# Nanobody recognition of a helical face on an ENTH domain protein

A helical surface that mixes leucines and a phenylalanine with polar and positively charged side chains poses a chemical problem: a binder has to cover the hydrocarbon while leaving the polar groups with either water or a hydrogen-bonding partner. Here that surface belonged to an ENTH domain-containing protein from Phytophthora kernoviae, and the binder was a nanobody.

Target sequence: MNRQVLAEATSLHDGPVPVYLMEEIANTSKASARDAEKIADFMLGRLNKSNLNVKLKALQIISFCIREGGPAFTEAIREEEQELSAYLRT

Starting nanobody: QVQLQESGGGLVQPGGSLRLSCAASGSTSSILVMGWYRQAPGKQRELVAAITDLGITIYADSVKGRFTISRDNAKNTVYLQMNSLKPEDTAVYYCTAIDPGGSGAYWGQGTQVTVSS

Structure prediction before any mutation:
């Protein structure tokens, strides 16, 4: 997955993440555990940005990929983010 | 289509509390994120808080510790408990719902919150 596509999906501009981008990200994460780990790492980095619109978009993609993106993405999130890992256990 | 109905705004003194509610109706089964934005006169709209269908929350730094977002999935309703209100919290508060399967984002009509002595 091109980093520029992930950056655009979590841009500073108002508005929702486009559906086709969320589906593309989730499908990429299903198809490749390596890509799932890269996507998870990128989104956690965006979640730590101070801009709330960027955080909201990253959270939206994380939530969508946990639901639709396969187990490799969820495992990558558990491994790298303790606050979300505690939530995912419950 | 999703319709959002806000309630709970009003006038309150500094240090007071208000609880906003936003009920979603219509085709609500694919709503992924619900939240609140606010816009004060002459300022850009800003995100206040959001919650996902999995219960994951985020807050603006300016409201963290004072505001609490929660969600009742059975009622498709999001709440914003606002404590220790300050004059700078004065704004129109907008409910939003994000549905990637539908038209994208839906917005309520807004509810005025005024914090003044």
């Amino acid at each position: 997955m091109n980093r520029q596509v992930l950056a655009e999906a979590t841009s500073l501009h108002d508005g929702p993440v486009p559906v086709y981008l969320m589906e593309e990200i989730a499908n990429t994460s299903k198809a490749s555990a390596r890509d799932a780990e890269k996507i998870a790492d990128f989104m956690l980095g965006r979640l730590n940005k101070s801009n709330l619109n960027v955080k909201l978009k990253a959270l939206q993609i994380i939530s969508f990929c946990i639901r639709e993106g396969g187990p490799a993405f969820t495992e990558a999130i558990r491994e790298e983010e303790q606050e979300l890992s505690a939530y995912l256990r419950t | 289509q999703v319709q959002l109905q806000e309630s709970g705004g009003g006038l309150v003194q500094p240090g007071g509390s208000l609880r906003l509610s936003c009920a979603a109706s219509g085709s609500t089964s694919s709503i992924l994120v619900m939240g609140w934005y606010r816009q004060a006169p002459g300022k850009q709209r800003e995100l206040v808080a959001a919650i996902t269908d999995l219960g994951i929350t985020i807050y603006a730094d300016s409201v963290k510790g004072r505001f609490t977002i929660s969600r009742d999935n059975a009622k498709n309703t999001v709440y914003l408990q606002m404590n220790s209100l300050k004059p700078e919290d004065t704004a129109v508060y907008y409910c939003t719902a994000i549905d990637p399967g539908g038209s994208g984002a839906y917005w309520g009509q807004g509810t005025q919150v005024t914090v003044s002595s």

All structures and binding changes described here were computed predictions, and none was measured. Residues are numbered sequentially along each chain, without an antibody numbering scheme. Each variant was made from the best design up to that point, called the current lead.

## The CDR2 and CDR3 contact surfaces

The first variant combined I56W, P100A, G101F and A105F. In the starting nanobody, Ile56 of CDR2 lay against target Leu59, Leu84 and Tyr87. In CDR3, Pro100 rested on target Met22, Gly101 grazed target Val19, and Ala105 met target Pro16. The variant was predicted to be a much stronger binder and became the current lead, with all four substitutions carried forward.

Trp56 reached a hydrophobic cluster formed by target Leu44, Leu47, Leu59, Ile77, Leu84 and Leu88. Ala100 sat against target Phe64, Phe101 stayed at the edge of target Val19, and Phe105 covered target Gly15, Pro16 and Leu56. The backbones of binder Ser29 and Ile31 gained hydrogen bonds to target Arg67, although binder Tyr37 lost its bond to target Asn53. Greater hydrophobic burial and a better seated CDR1 may both have helped, but no single substitution could be credited.

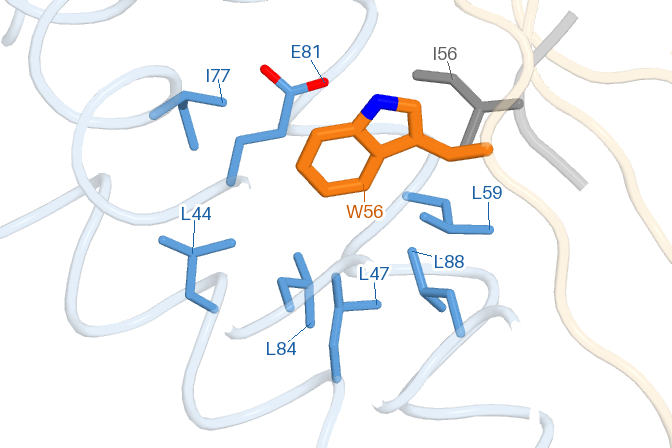
I56W among target residues including Leu44, Leu47, Leu59 and Ile77, with the old side chain gray, the new one orange and the target's residues blue. Throughout, dashed lines are the polar contacts of just the one model drawn; the text follows the consensus of the predictions, so the two can differ.

A100V added two methyl groups to the alanine that lay against target Phe64. The outcome was a large predicted loss of binding, and the lead kept alanine. Val100 still touched Phe64, but binder Phe105 lost contact with target Gly15. A branched side chain may have been too bulky here and shifted CDR3.

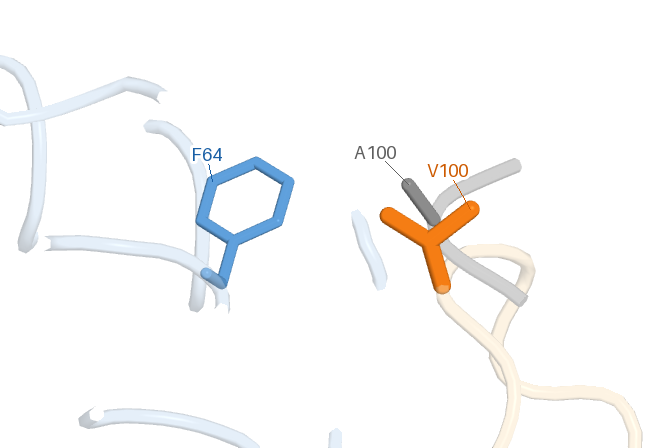
A100V beside target Phe64.

S29D, W56R, Y59V and A100D were made together. In the lead, the Ser29 backbone bonded to target Arg67, Trp56 occupied the hydrophobic cluster, Tyr59 brushed target Leu52, and Ala100 met target Phe64. Following these substitutions, the nanobody was predicted to bind far more weakly, and none was kept. It could not be placed reliably on the target, so its contacts were unknown. Burying charges at positions 56 and 100 would plausibly have been costly, though neither change was isolated.

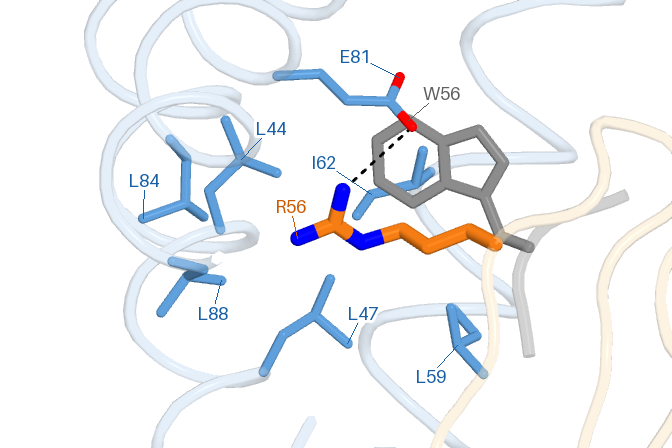
W56R with target residues including Leu44, Leu47, Leu59, Ile62 and Glu81.

F101M replaced a CDR3 ring that made only glancing contact with target Val19. The substitution was expected to weaken binding, so Phe101 stayed. Met101 found no stable partner on the target. The ring may have supported the loop's shape better than a flexible chain did, but the contacts alone explained little.

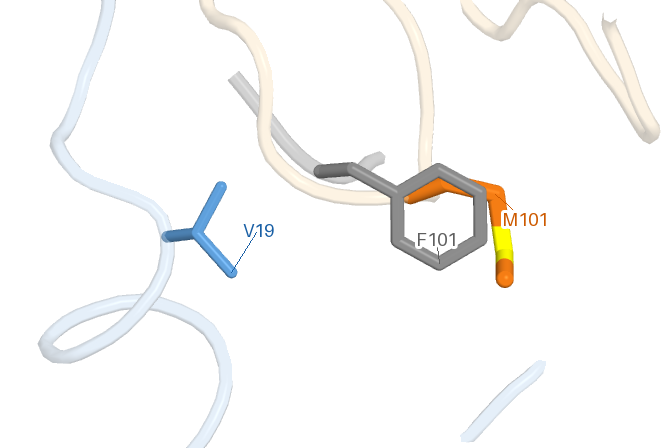
F101M near target Val19.

## Around target Phe64 and Arg67

Another variant carried S30Q, I31W, T52V and A100L. Binder Ser30 had lightly touched target Arg67, to which the Ile31 backbone was hydrogen-bonded, while Thr52 lay on target Leu59 and Ala100 on target Phe64. This nanobody was predicted to bind far less avidly than the current lead and was dropped. No dependable bound structure emerged. Leucine at position 100 may have caused the crowding suspected for valine, but any of the other substitutions could have contributed.

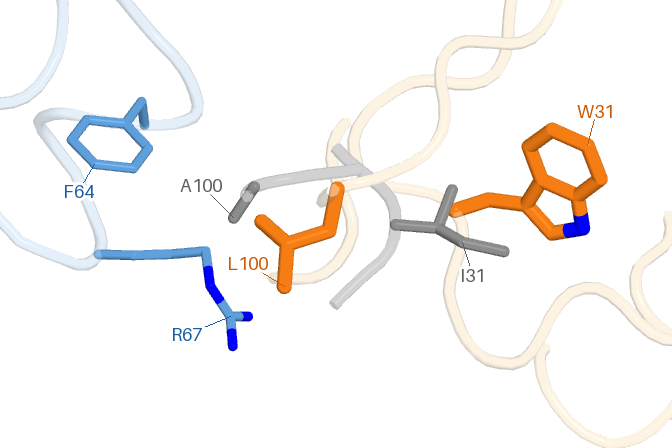
A100L and I31W with target Phe64 and Arg67.

S30Y put an aromatic ring in place of the small serine at the edge of target Arg67. The modelled grip on the target loosened greatly, and serine was retained. Tyr30 did lie against Arg67, but the hydrogen bond between that arginine and the binder's Ile31 backbone disappeared. Binder Leu32 also lost target Ser63, and Trp56 lost target Leu47. The new contact apparently came at the cost of how CDR1 and the rest of the binder were seated.

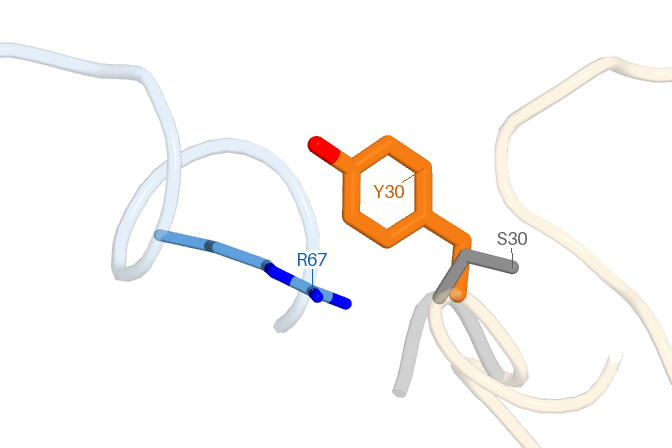
S30Y beside target Arg67.

D53E, W56I, G102A and S103P came as a set. Binder Asp53 had formed a hydrogen bond to target Ser63 and a salt bridge with target Arg67, and Trp56 had filled the hydrophobic cluster. Gly102 skimmed target Val19, and Ser103 had no consistent contact. The variant was predicted to be neither appreciably stronger nor weaker, so the lead stood.

Glu53 kept the salt bridge without the Ser63 bond, and Ile56 covered a smaller patch made of target Leu59, Leu84 and Leu88. Binder Val33 left target Gln60, while Phe101 gained target Phe64 and Glu68. Gains in CDR3 may have offset losses elsewhere. At least in this combination, tryptophan at position 56 was dispensable.

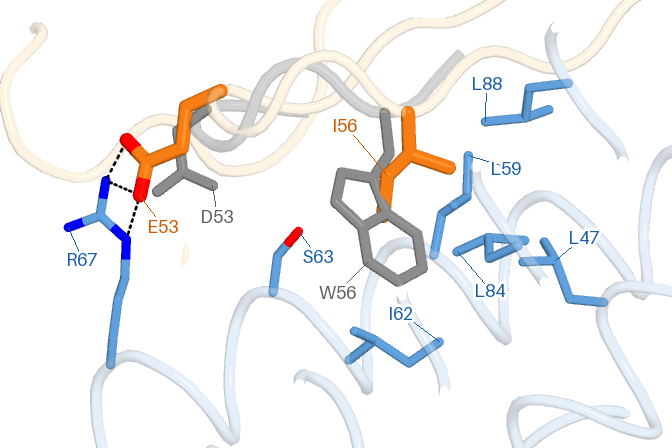
W56I and D53E with target residues including Leu59, Ser63, Arg67, Leu84 and Leu88.

L32N changed a CDR1 leucine that spanned target Met22, Ser63, Phe64 and Arg67. The computed outcome was a large loss of binding, and the substitution was discarded. Of those partners, Asn32 kept only Ser63. Binder Ile58, Ile98 and Ala100 also lost their respective contacts with target Leu56, Pro16 and Phe64. A polar amide probably could not replace leucine against methionine and phenylalanine, and the spread of the losses suggested that Leu32 helped position all three loops.

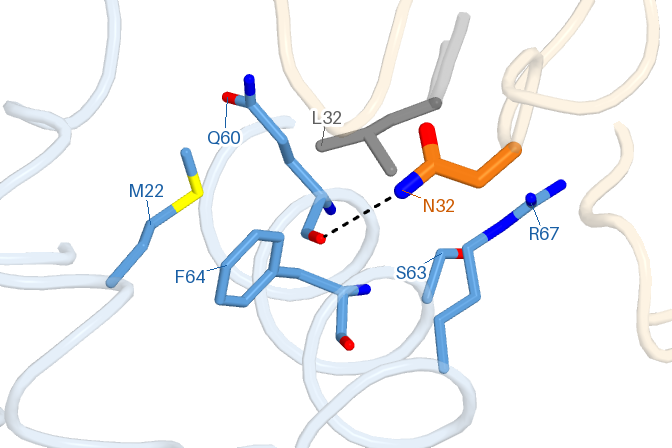
L32N with target Met22, Gln60, Ser63, Phe64 and Arg67.

## The target's Pro16 loop and the helix from Leu52 to Gln60

F105N removed the CDR3 ring that covered target Gly15, Pro16 and Leu56. Following this substitution, the nanobody was predicted to bind about as strongly as before, and the lead kept Phe105. Asn105 only brushed Gly15 and Pro16. The ring's packing therefore seemed to contribute little, perhaps because an amide beside this target loop could remain in water.

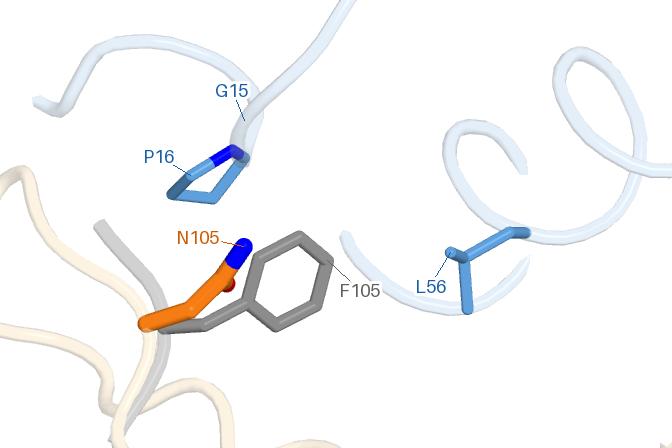
F105N with target Gly15, Pro16 and Leu56.

V33N placed an amide where the CDR1 valine lay against target Gln60. It was expected to weaken binding severely and was not kept. Asn33 still touched Gln60, but target Arg67 lost its hydrogen bonds to the binder's Ser29 and Ile31 backbones, along with its contact with Leu32. Valine probably helped hold CDR1 in the shape those interactions required.

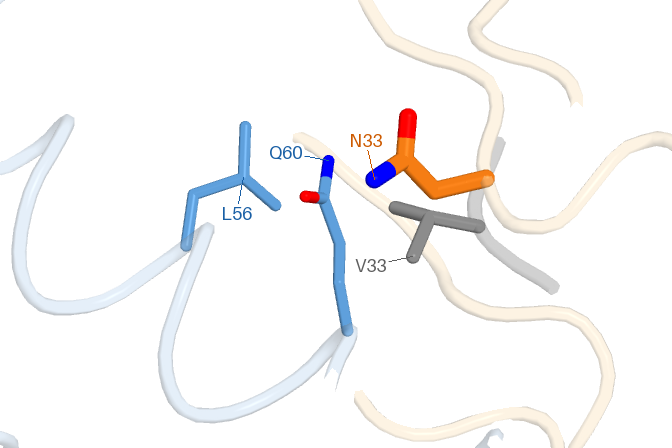
V33N with target Leu56 and Gln60.

V33Q, I58F, Y59S and I98F were then combined. Val33 had contacted target Gln60, and Ile58 had lain along target Leu52, Lys55, Leu56 and Leu59. Tyr59 had just reached target Leu52, while Ile98 bridged target Pro16 and Gln60. This nanobody was expected to bind much less avidly than the current lead, which remained in place. Its position on the target was too uncertain to assign contacts. Another amide at position 33 was a reasonable suspect, as was crowding by the new rings, but their effects could not be separated.

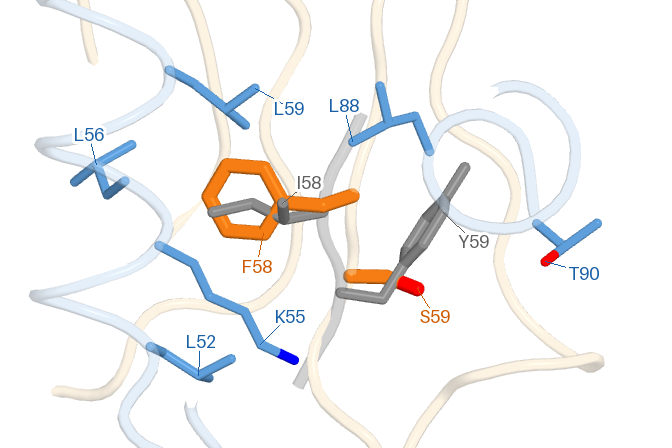
I58F and Y59S with target residues including Leu52, Lys55, Leu56 and Leu59.

Y59R exchanged the binder tyrosine at the fringe of target Leu52 for a flexible, positively charged residue. The predicted grip tightened, and this variant became the current lead. Arg59 made the same marginal contact with Leu52 and no new interaction appeared, so the contacts did not explain the gain.

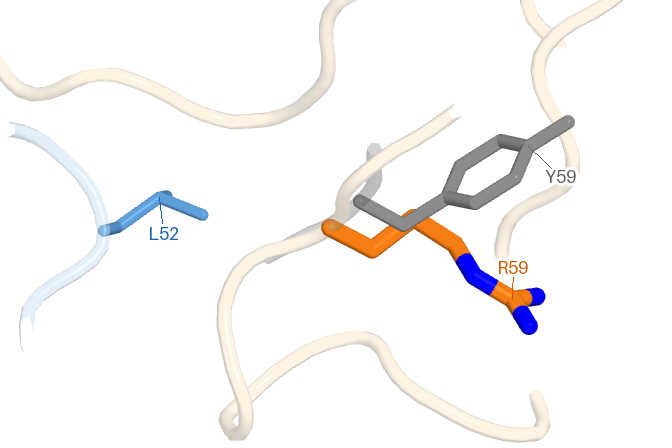
Y59R near target Leu52.

T52S removed a methyl group from the CDR2 threonine resting on target Leu59. Built on the lead containing Arg59, this variant was predicted to be the stronger binder and replaced it. Ser52 kept the contact, and binder Val33 now reached target Leu59 as well. Trimming the branch while preserving the hydroxyl may have let that leucine settle more closely between CDR1 and CDR2.

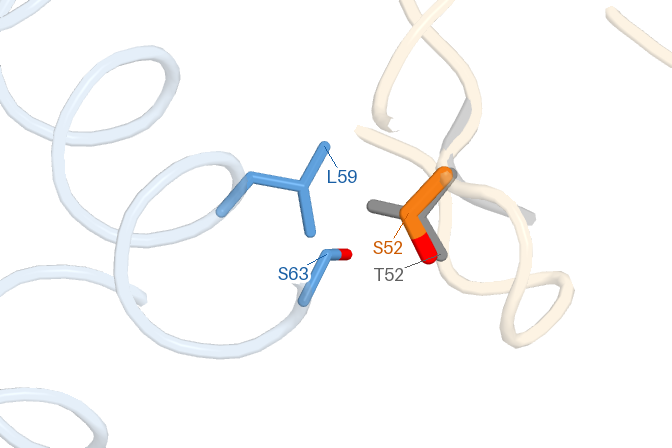
T52S with target Leu59 and Ser63.

## The CDR1 and CDR3 side of the interface

L32Q introduced a long polar side chain in place of the leucine touching target Met22, Ser63, Phe64 and Arg67. The outcome was a predicted loss of binding, so Leu32 stayed. Gln32 held on to Ser63 and Phe64 only. The binder also lost the Ile31 backbone bond to target Arg67, the Val33 contact with target Gln60 and the Ala100 contact with target Phe64. Glutamine's extra methylene may explain why the penalty was milder than with asparagine, although the two were tried on different leads.

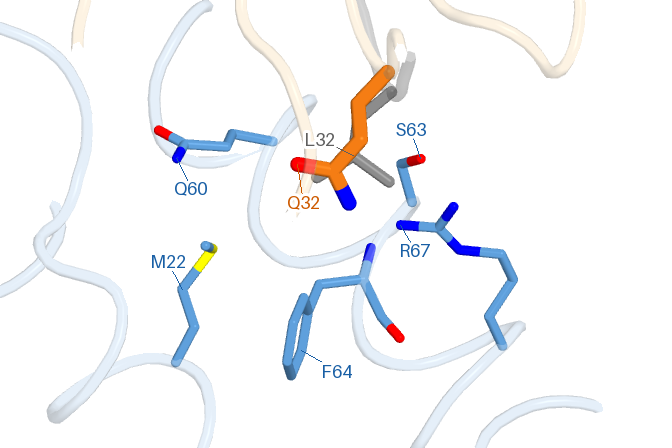
L32Q with target Met22, Gln60, Ser63, Phe64 and Arg67.

S103P, this time alone, altered a CDR3 serine with no persistent target contact. Following the substitution, modelled binding was about as strong as before, and the lead was unchanged. Pro103 likewise had no steady partner, although binder Phe101 gained contact with target Phe64, as it had in the earlier variant containing this proline. Proline seemed to adjust the loop without a net benefit.

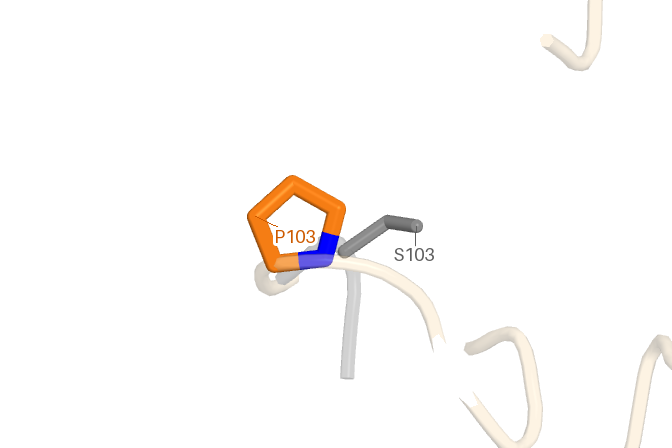
S103P in the binder, with no target residue close enough to be drawn.

V33W, A50R, I98V and F105L were made together. In the lead, Val33 touched target Leu59 and Gln60, and Ala50 lay just within reach of target Leu56 and Leu59. Ile98 met target Pro16, Leu56 and Gln60, and Phe105 covered target Gly15, Pro16 and Leu56. The set was expected to weaken binding greatly and was rejected. No trustworthy arrangement of the complex was obtained. Tryptophan and arginine may have been too large for positions facing the target helix, with arginine also bringing charge against leucines, but neither was tested alone.

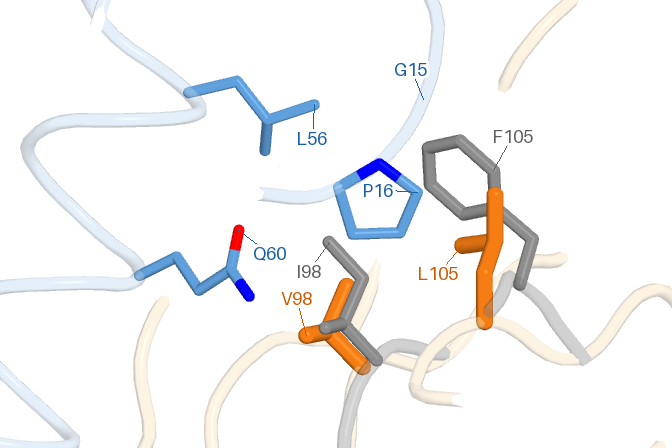
F105L and I98V, laid onto the earlier design's pose, with target Gly15, Pro16, Leu56 and Gln60.

## The interface as a whole

The best design overall was the lead established by T52S, carrying T52S, I56W, Y59R, P100A, G101F and A105F. It was predicted to bind far more strongly than the starting nanobody, and its interface was modelled with confidence.

Final nanobody: QVQLQESGGGLVQPGGSLRLSCAASGSTSSILVMGWYRQAPGKQRELVAAISDLGWTIRADSVKGRFTISRDNAKNTVYLQMNSLKPEDTAVYYCTAIDAFGSGFYWGQGTQVTVSS

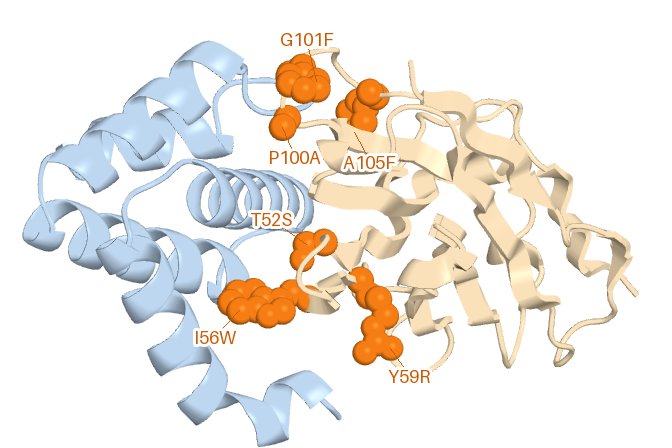
The whole final complex, with the target pale blue, the binder pale orange and the side chains that differ from the start as orange spheres.

The predictions favored a binder that covered the target helix with closely fitted nonpolar side chains and gave target Arg67 polar partners. In CDR1, that meant leucine at position 32 and valine at 33, with a small serine at 30 and the Ser29 and Ile31 backbones bonded to the arginine. In CDR2, Asp53 paired with target Ser63 and Arg67, and serine was preferred to threonine at 52. Binder Leu47, Leu54, Ile58 and Ile98 supplied further packing, though none was varied alone. Binder position 56 appeared to suit a hydrophobic residue, with both tryptophan and isoleucine accommodated.

The predictions also favored alanine over valine at binder position 100 and, for less evident reasons, phenylalanine at 101 and arginine at 59. Positions 103 and 105 tolerated the single substitutions tried. They argued against amides at 32 or 33 and extra bulk at 30 or 100 and, less certainly, against charges facing the target's hydrophobic patches.